# Mutating a minibinder against a galactitol-specific IIB component

The target is the galactitol-specific IIB component of the PTS system from Lactobacillales.

Target sequence: MKTLMIVCGSGIATSTLAEGKIKSYLEDKGLASQVKMMKGNIAEQVNHVDDYDAFVSTTIVPENIRDHVISGVPLLTGVNQDKVFEQIVEKLDLK

Starting binder sequence: SEELLRAAFALAEAADRAAERGSDDDRREFLHAYYEVMRLPGERYRGLKRTADELFRIIFSPQ

The two are predicted to dock like this:
Amino acid sequence: MKTLMIVCGSGIATSTLAEGKIKSYLEDKGLASQVKMMKGNIAEQVNHVDDYDAFVSTTIVPENIRDHVISGVPLLTGVNQDKVFEQIVEKLDLK
Amino acid sequence: SEELLRAAFALAEAADRAAERGSDDDRREFLHAYYEVMRLPGERYRGLKRTADELFRIIFSPQ
Repeated sequence: MKTLMIVCGSGIATSTLAEGKIKSYLEDKGLASQVKMMKGNIAEQVNHVDDYDAFVSTTIVPENIRDHVISGVPLLTGVNQDKVFEQIVEKLDLK
Repeated sequence: SEELLRAAFALAEAADRAAERGSDDDRREFLHAYYEVMRLPGERYRGLKRTADELFRIIFSPQ
């Protein structure tokens, strides 16, 4: 079981939308059972990035964690969404 | 594009504040960001407009 944390400024609005899109993708690929999805806000999770197998954010994150965070903004814009999914699958090493 | 990303961040930040705090001012700020997105011309904003509508439903749904 792999852990995926999805954050935004609130933990309820844009992260819920991102979670839905990621979940739909994983279900379509038959990978959803391998992933435990969690939501939170960036203020609570900024010091806990390494506690999860993958970390996705729909908001701007501090510079010191950016290399460890997958941007979920393409899920909001609808442009290049496949890049987000590919990064998640690769980071979680899903088979 | 930089304009698409700027609009996406502005919408997302306003939506998150409105969802978390829920004040009349926060909801009003979300509506400003929402309508700014809806005014954007062209097909490249179609996905962001769809997102704006989904966020509107999240923020203004009865609890």

All structures and outcomes here are a computer model's predictions, not laboratory measurements.

## Round 1: p.Glu13Lys and p.Asp16Leu

What happens when the starting binder trades two helix 1 acids for lysine and leucine?

Prediction: The variant is far less likely to bind, by the model, which cannot place it reliably. Binder Glu13 has no lasting contact to lose, but Asp16 sits against target Cys8, Gly9 and Ser10 and hydrogen-bonds to Gly9, Ser10 and Thr14. Leucine cannot make those bonds, making it the likelier culprit. The starting design remains the parent sequence.

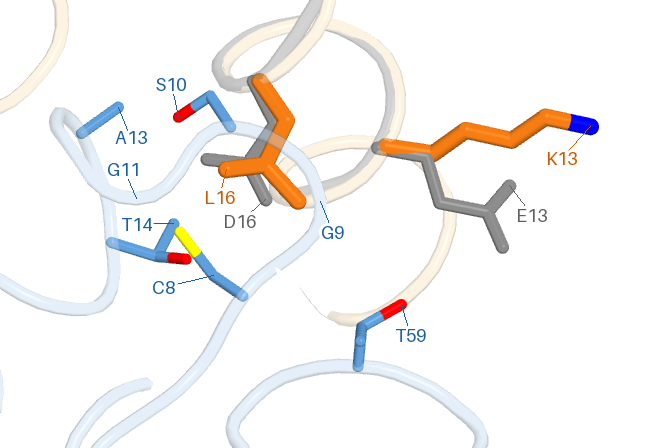
p.Asp16Leu and p.Glu13Lys overlaid on the parent's pose, with old side chains gray, new ones orange and target residues, including Ser10, Thr14 and Thr59, blue. Here and below, any dashes link polar atoms that lie close in one sampled model; the text follows the consensus of the predictions, so the two can differ.

## Round 2: p.Ala12Glu, p.Ala15Gly and p.Leu55Phe

How do glutamate and glycine in helix 1 fare alongside phenylalanine in helix 3?

Prediction: Predicted affinity is lower, and the parent sequence stays. Binder Glu12 gains a hydrogen bond to target Thr58, Phe55 keeps leucine's partners, and Glu54 forms a salt bridge with target Lys21. However, Gly15 loses a faint contact with target Ala13, and binder Asp16 exchanges target Cys8 and Gly9 for Gly11 and Ala13. That rearrangement, or glycine's weak helix preference, may outweigh the gains.

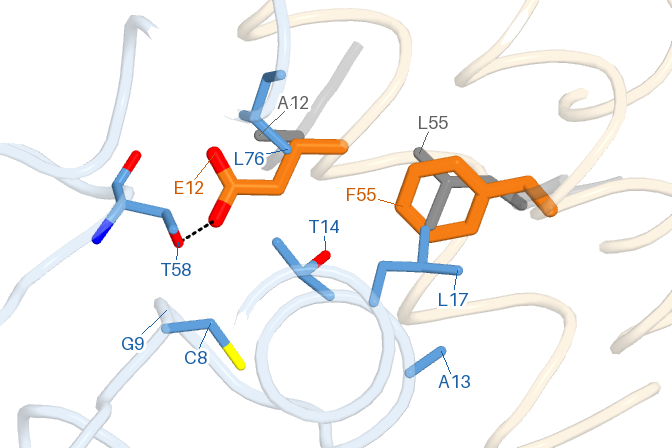
p.Ala12Glu and p.Leu55Phe near target Ala13, Thr14, Leu17, Thr58 and Leu76.

## Round 3: p.Leu4Phe and p.Leu55Ile

Can other hydrophobic residues stand in for two interface leucines?

Prediction: The variant is predicted to bind much worse and is discarded. In the parent sequence, Leu4 of helix 1 rests on target Thr77 and Val79, while Leu55 covers target Ala13, Thr14 and Leu17. No dependable complex emerges after mutation, suggesting that shape matters beyond hydrophobicity at one or both sites.

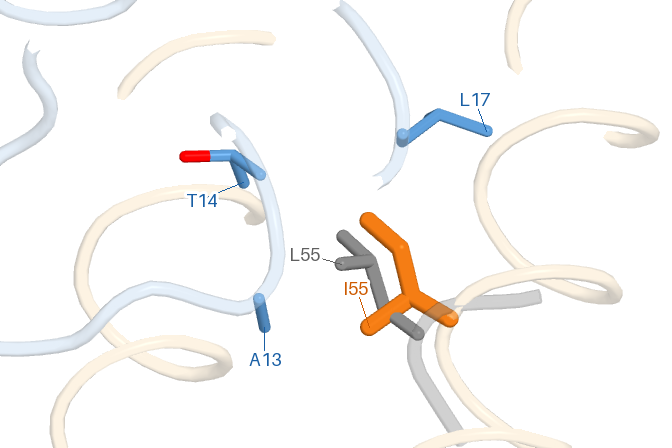
p.Leu55Ile beside target Ala13, Thr14 and Leu17.

## Round 4: p.Ala8Lys, p.Glu20His and p.Arg44Met

What follows from changing charges in helices 1 and 3?

Prediction: Modelled affinity is far lower, so none is kept. Originally, binder Ala8 grazes target Val73 and Thr77, Glu20 lies against target Ser10, and Arg44 brushes target Val79. The variant's placement is uncertain. Lysine may be too large for alanine's space, but the effects cannot be separated.

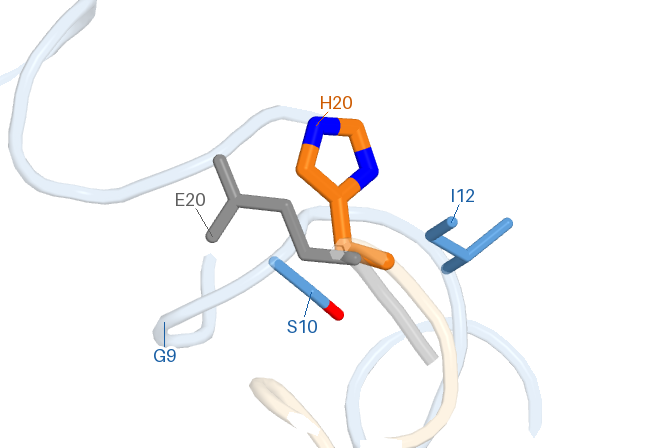
p.Glu20His overlaid on the parent's pose near target Gly9, Ser10 and Ile12.

## Round 5: p.Phe9Leu and p.Tyr35Arg

How does the binder respond to replacing aromatic rings in helices 1 and 2?

Prediction: It is predicted to bind better, and both mutations enter the parent sequence. Binder Phe9 contacts target Thr59, Ile60 and Val73, whereas Leu9 contacts only Ile60. Position 35 has no regular partner in either version. Leucine may fit more comfortably, or arginine may suit the binder's surface; the contacts alone do not explain the gain.

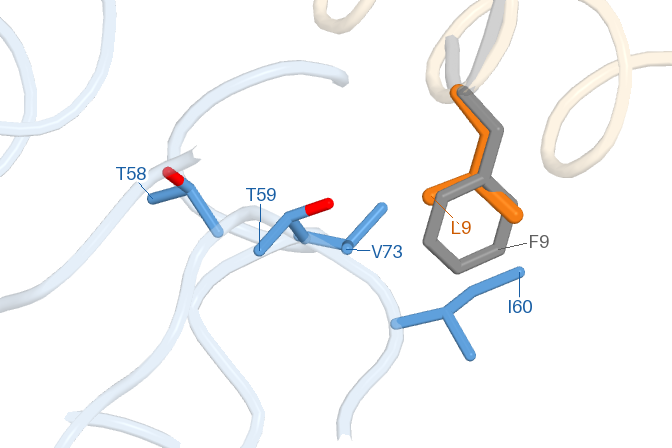
p.Phe9Leu with target Thr58, Thr59, Ile60 and Val73.

## Round 6: p.Asp25Arg and p.Glu54Ala

Does replacing an acid in each of helices 2 and 3 matter?

Prediction: Predicted affinity is essentially unchanged, and neither mutation is adopted. Binder position 25 stays out of the interface, and Ala54 meets target Leu17 as Glu54 does. That contact apparently needs no carboxylate.

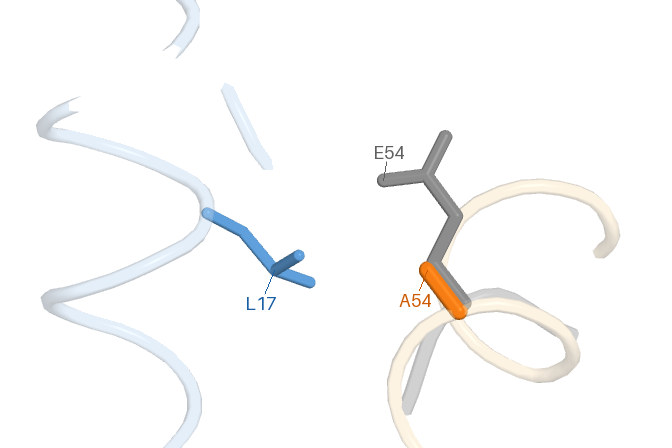
p.Glu54Ala next to target Leu17.

## Round 7: p.Arg27Leu, p.Arg35Asn and p.Leu48Ile

What if helix 2 loses two arginines while a helix 3 leucine becomes isoleucine?

Prediction: By the model, binding is less likely, so the parent sequence stands. Binder positions 27 and 35 make no persistent contact before or after, and Ile48 preserves the bond between its backbone and that of target Thr77. Binder Asp16 does lose its packing against target Thr14, a possible cause that cannot be traced to any single mutation.

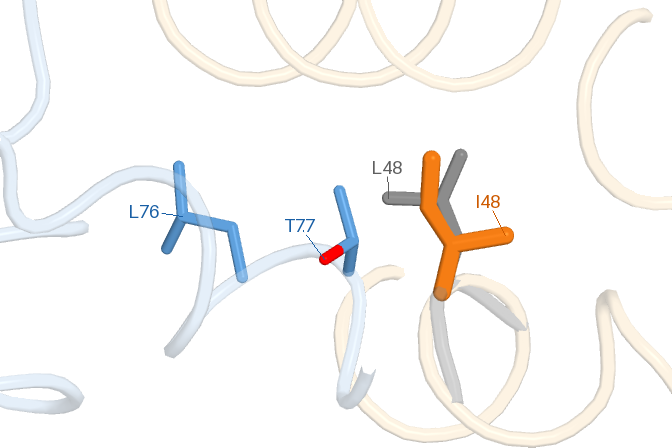
p.Leu48Ile alongside target Leu76 and Thr77.

## Round 8: p.Ala15Lys, p.Gly47Leu and p.Leu55Glu

What comes of enlarging two small residues and making position 55 acidic?

Prediction: Expected affinity is much lower, and the variant is dropped, with no convincing bound arrangement. In the parent sequence, Ala15 skims target Ala13, and Gly47 of helix 3 lies near target Leu76, Thr77 and Gly78, so larger residues may collide there. Glu55 would also bring charge to the largely nonpolar patch around target Leu17.

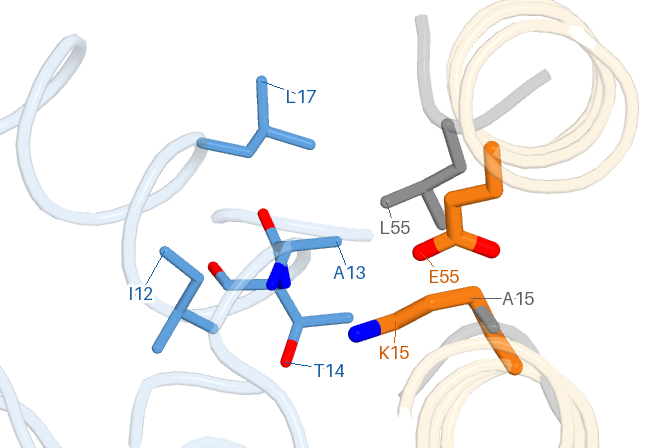
p.Leu55Glu and p.Ala15Lys with target Ile12, Ala13, Thr14 and Leu17.

## Round 9: p.Ser23Arg and p.Met38Lys

What does extra positive charge in a loop and helix 2 do?

Prediction: The variant is predicted to bind about equally well, and the parent sequence is retained. Neither binder position engages the target consistently, before or after, which probably explains the tolerance.

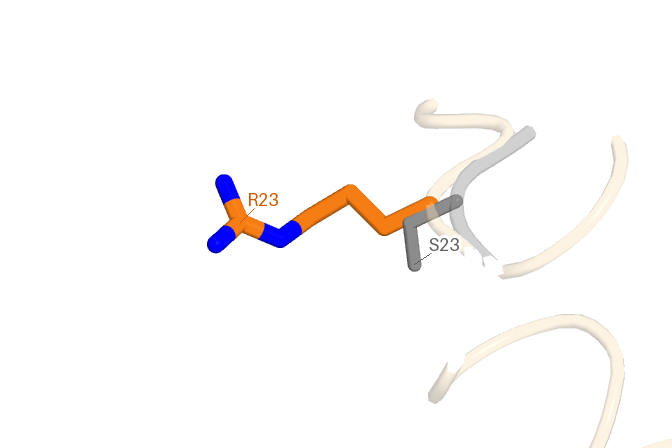
p.Ser23Arg, with no target residue near enough to show.

## Round 10: p.Ala12Gly, p.Arg27Tyr and p.Ser61Phe

How does glycine in helix 1 combine with aromatics in helix 2 and the tail?

Prediction: Predicted affinity is higher, and all three join the parent sequence. Binder Ala12 lightly touches target Thr14, Thr58 and Leu76; Gly12 brushes only Thr14. Positions 27 and 61 remain without steady partners, and binder Asp16 loses its bond to the target Gly9 backbone. Glycine might ease a tight approach, but the contacts offer no clear explanation.

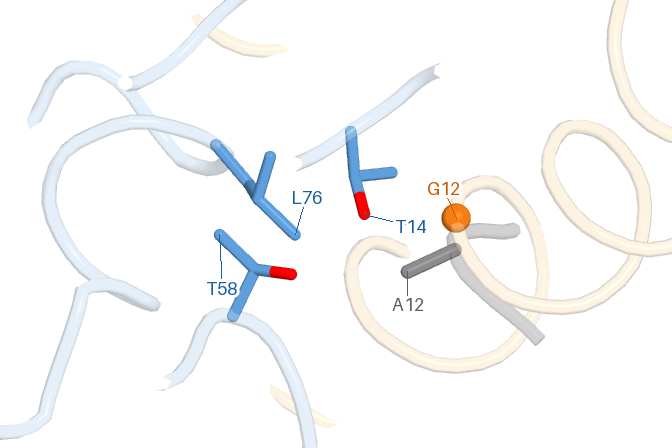
p.Ala12Gly facing target Thr14, Thr58 and Leu76.

## Round 11: p.Leu4Phe, p.Glu13Leu and p.Glu54Lys

What results when phenylalanine at position 4 accompanies the replacement of two glutamates?

Prediction: The model rates binding far less likely, and the mutations are left behind. Binder Phe4 merely grazes target Thr77, giving up leucine's packing on Thr77 and Val79. Leu13 loses a slight contact with target Thr59. Lys54 still reaches target Leu17 but sits near the positive target Lys21. Poorer packing and charge repulsion may both contribute, despite added bonds from binder Asp16.

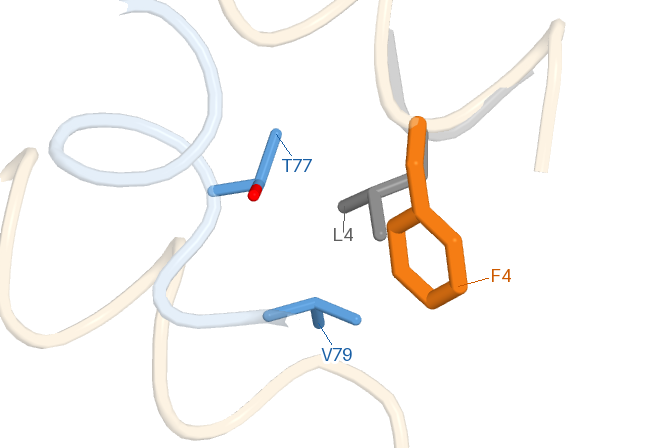
p.Leu4Phe beside target Thr77 and Val79.

## Round 12: p.Ala8Met, p.Ala15Tyr and p.Thr51Met

How do larger side chains fare at three target-facing positions?

Prediction: Computed affinity is far lower, leaving the parent sequence in place, and no reliable pose is found. Binder Thr51, in helix 3, nestles against target Leu17 and Leu76 and hydrogen-bonds to the Leu76 backbone; methionine lacks its hydroxyl. Binder Ala8 only skims target Leu76 and Thr77, as Ala15 does target Ala13, but light contact need not mean spare room.

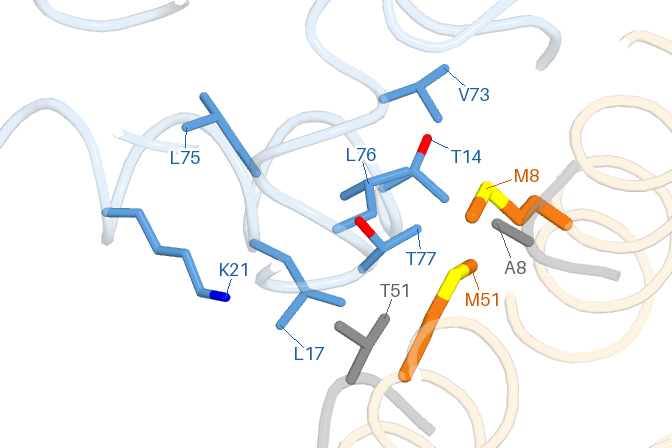
p.Thr51Met and p.Ala8Met among target Leu17, Val73, Leu76 and Thr77.

## Round 13: p.Leu5Met, p.Ala19Leu and p.Glu20Gln

What is the effect of altering both ends of helix 1?

Prediction: The variant is predicted to bind worse and is set aside. Binder Leu19 packs more fully than alanine on target Ile12 and Ala13, and Gln20 adds a bond to the target Ser10 backbone. However, Met5 loosens the contact with target Val73, and binder Ile58 leaves target Ala13. Bulk at position 19 may displace Ile58.

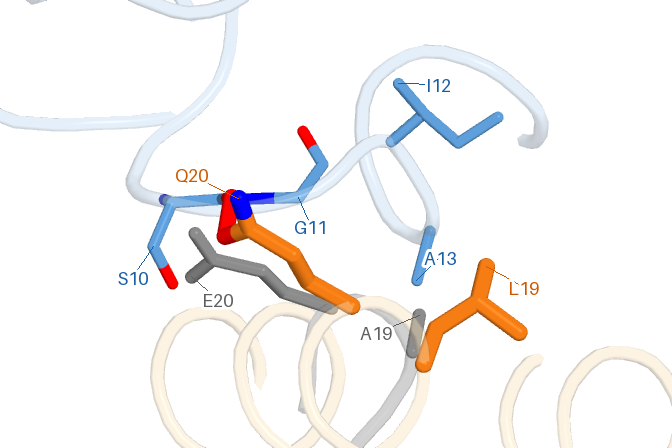
p.Glu20Gln and p.Ala19Leu along target Ser10, Gly11, Ile12 and Ala13.

## Round 14: p.Leu9Tyr and p.Ala19Tyr

Do two tyrosines suit helix 1?

Prediction: Predicted affinity is much lower, and neither is carried forward. Binder Tyr9 spreads across target Thr59, Ile60 and Val73, like the original phenylalanine, and Tyr19 covers target Ile12 and Ala13. Binder Glu20 loses its bond to target Ser10, while Ile58 again parts from target Ala13. This supports crowding at position 19, although Tyr9 may share the blame.

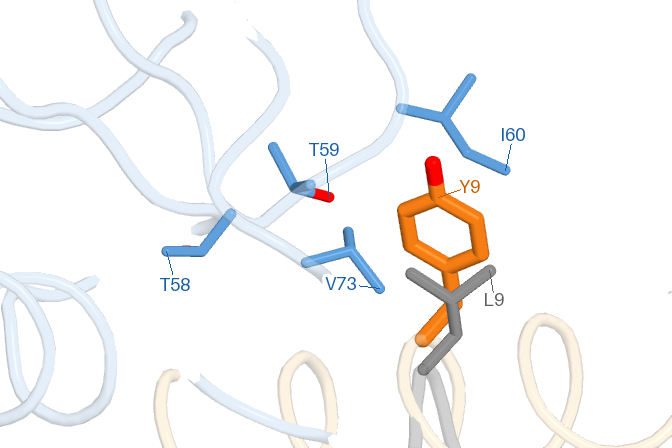
p.Leu9Tyr near target Thr58, Thr59, Ile60 and Val73.

## Round 15: p.Asp16Thr and p.Glu20Asp

Can different polar residues serve opposite the target's Ser10 loop?

Prediction: Binding is far less likely, by the model, so the parent sequence continues. Binder Thr16 touches target Gly9, Ser10 and Gly11 but lacks aspartate's hydrogen bonds to Ala13 and Thr14. The shorter Asp20 keeps target Gly11 but loses Ser10, and binder Ile58 loses target Ala13. Backbone NH groups at a helix's start often welcome a carboxylate, which may explain why neither threonine nor leucine seems to replace Asp16.

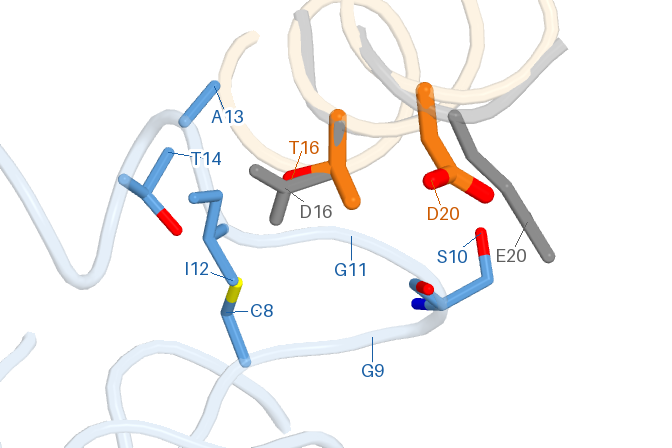
p.Asp16Thr and p.Glu20Asp beside target residues Cys8 through Thr14.

## Round 16: p.Leu9Gln and p.Ile59Val

What happens with a polar position 9 and a smaller residue late in helix 3?

Prediction: Modelled affinity is lower, and both mutations are dropped. Binder Gln9 scarcely reaches target Ile60, where leucine packs, and position 59 has no stable contact either way. An amide is plausibly a poorer partner for that hydrophobic surface.

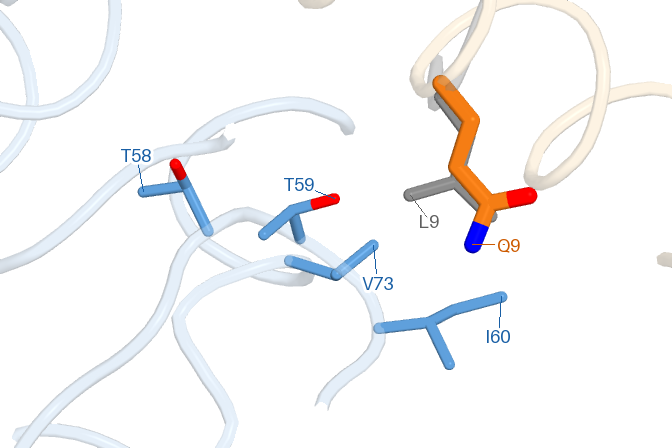
p.Leu9Gln opposite target Thr58, Thr59, Ile60 and Val73.

## Round 17: p.Glu20Asn, p.Thr51Tyr and p.Leu55His

How do two rings in helix 3 fare with asparagine at position 20?

Prediction: The variant is predicted to bind far worse and is not kept; the model finds no trustworthy placement. Binder Asn20 may fall short of target Ser10, Tyr51 probably cannot reproduce threonine's bond to target Leu76, and His55 would add polarity beside target Ala13 and Leu17. Any of these could contribute.

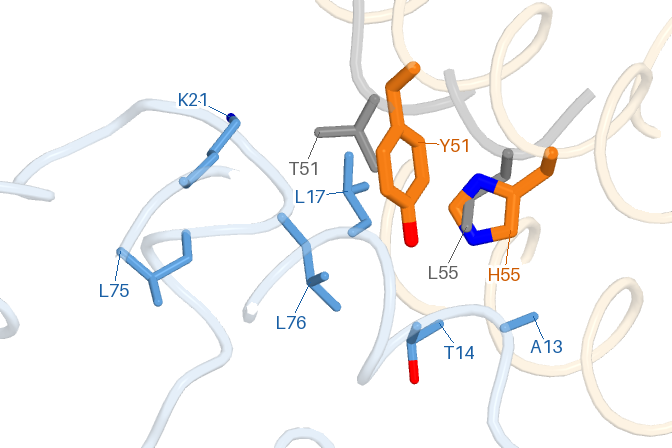
p.Thr51Tyr and p.Leu55His with target Ala13, Thr14, Leu17 and Leu76.

## Round 18: p.Leu5Ile and p.Asp26Glu

Do two conservative mutations in helices 1 and 2 make a difference?

Prediction: The variant is more likely to bind, by the model, and becomes the parent sequence. Binder Leu5 rests on target Val73, whereas Ile5 lightly touches both Val73 and Thr77. Position 26 stays outside the interface. These small contact changes do not explain the gain.

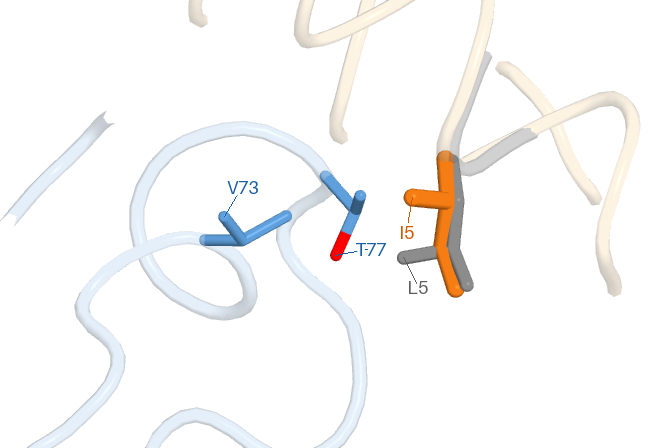
p.Leu5Ile near target Val73 and Thr77.

## What this target wants from a binder

The best design carries p.Leu5Ile, p.Phe9Leu, p.Ala12Gly, p.Asp26Glu, p.Arg27Tyr, p.Tyr35Arg and p.Ser61Phe. Its predicted affinity is far higher than the starting design's, and its interface is modelled with confidence.

Final binder sequence: SEELIRAALALGEAADRAAERGSDDEYREFLHAYREVMRLPGERYRGLKRTADELFRIIFFPQ

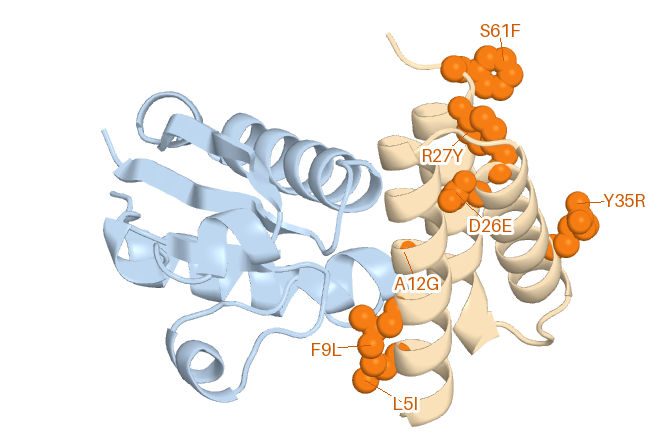
The final complex, with the target pale blue, the binder pale orange and side chains that differ from the start as orange spheres.

The predictions favor a polar anchor on helix 1. Binder Asp16 hydrogen-bonds to the backbone of target Ala13 and Thr14 and to the Thr14 side chain, while binder Glu20 bonds to target Ser10. On helix 3, Thr51 offers a small hydroxyl side chain to the target Leu76 backbone, and the binder's Leu48 backbone pairs with that of target Thr77.

Around these bonds, they favor aliphatic packing: Leu4 on target Thr77 and Val79, Leu9 on target Ile60, and Leu55 and Ile58 around target Ala13 and Leu17. Small residues appear preferable at binder positions 8, 12, 15, 19 and 47, while position 54 accepts glutamate or alanine.

The predictions disfavor variants that replace Asp16 or Thr51, put rings at positions 4, 9 or 55, make 9 or 55 polar, or bring positive charge near target Lys21. Because mutations come in groups, these preferences are inferences, and extra contacts alone do not ensure higher predicted affinity.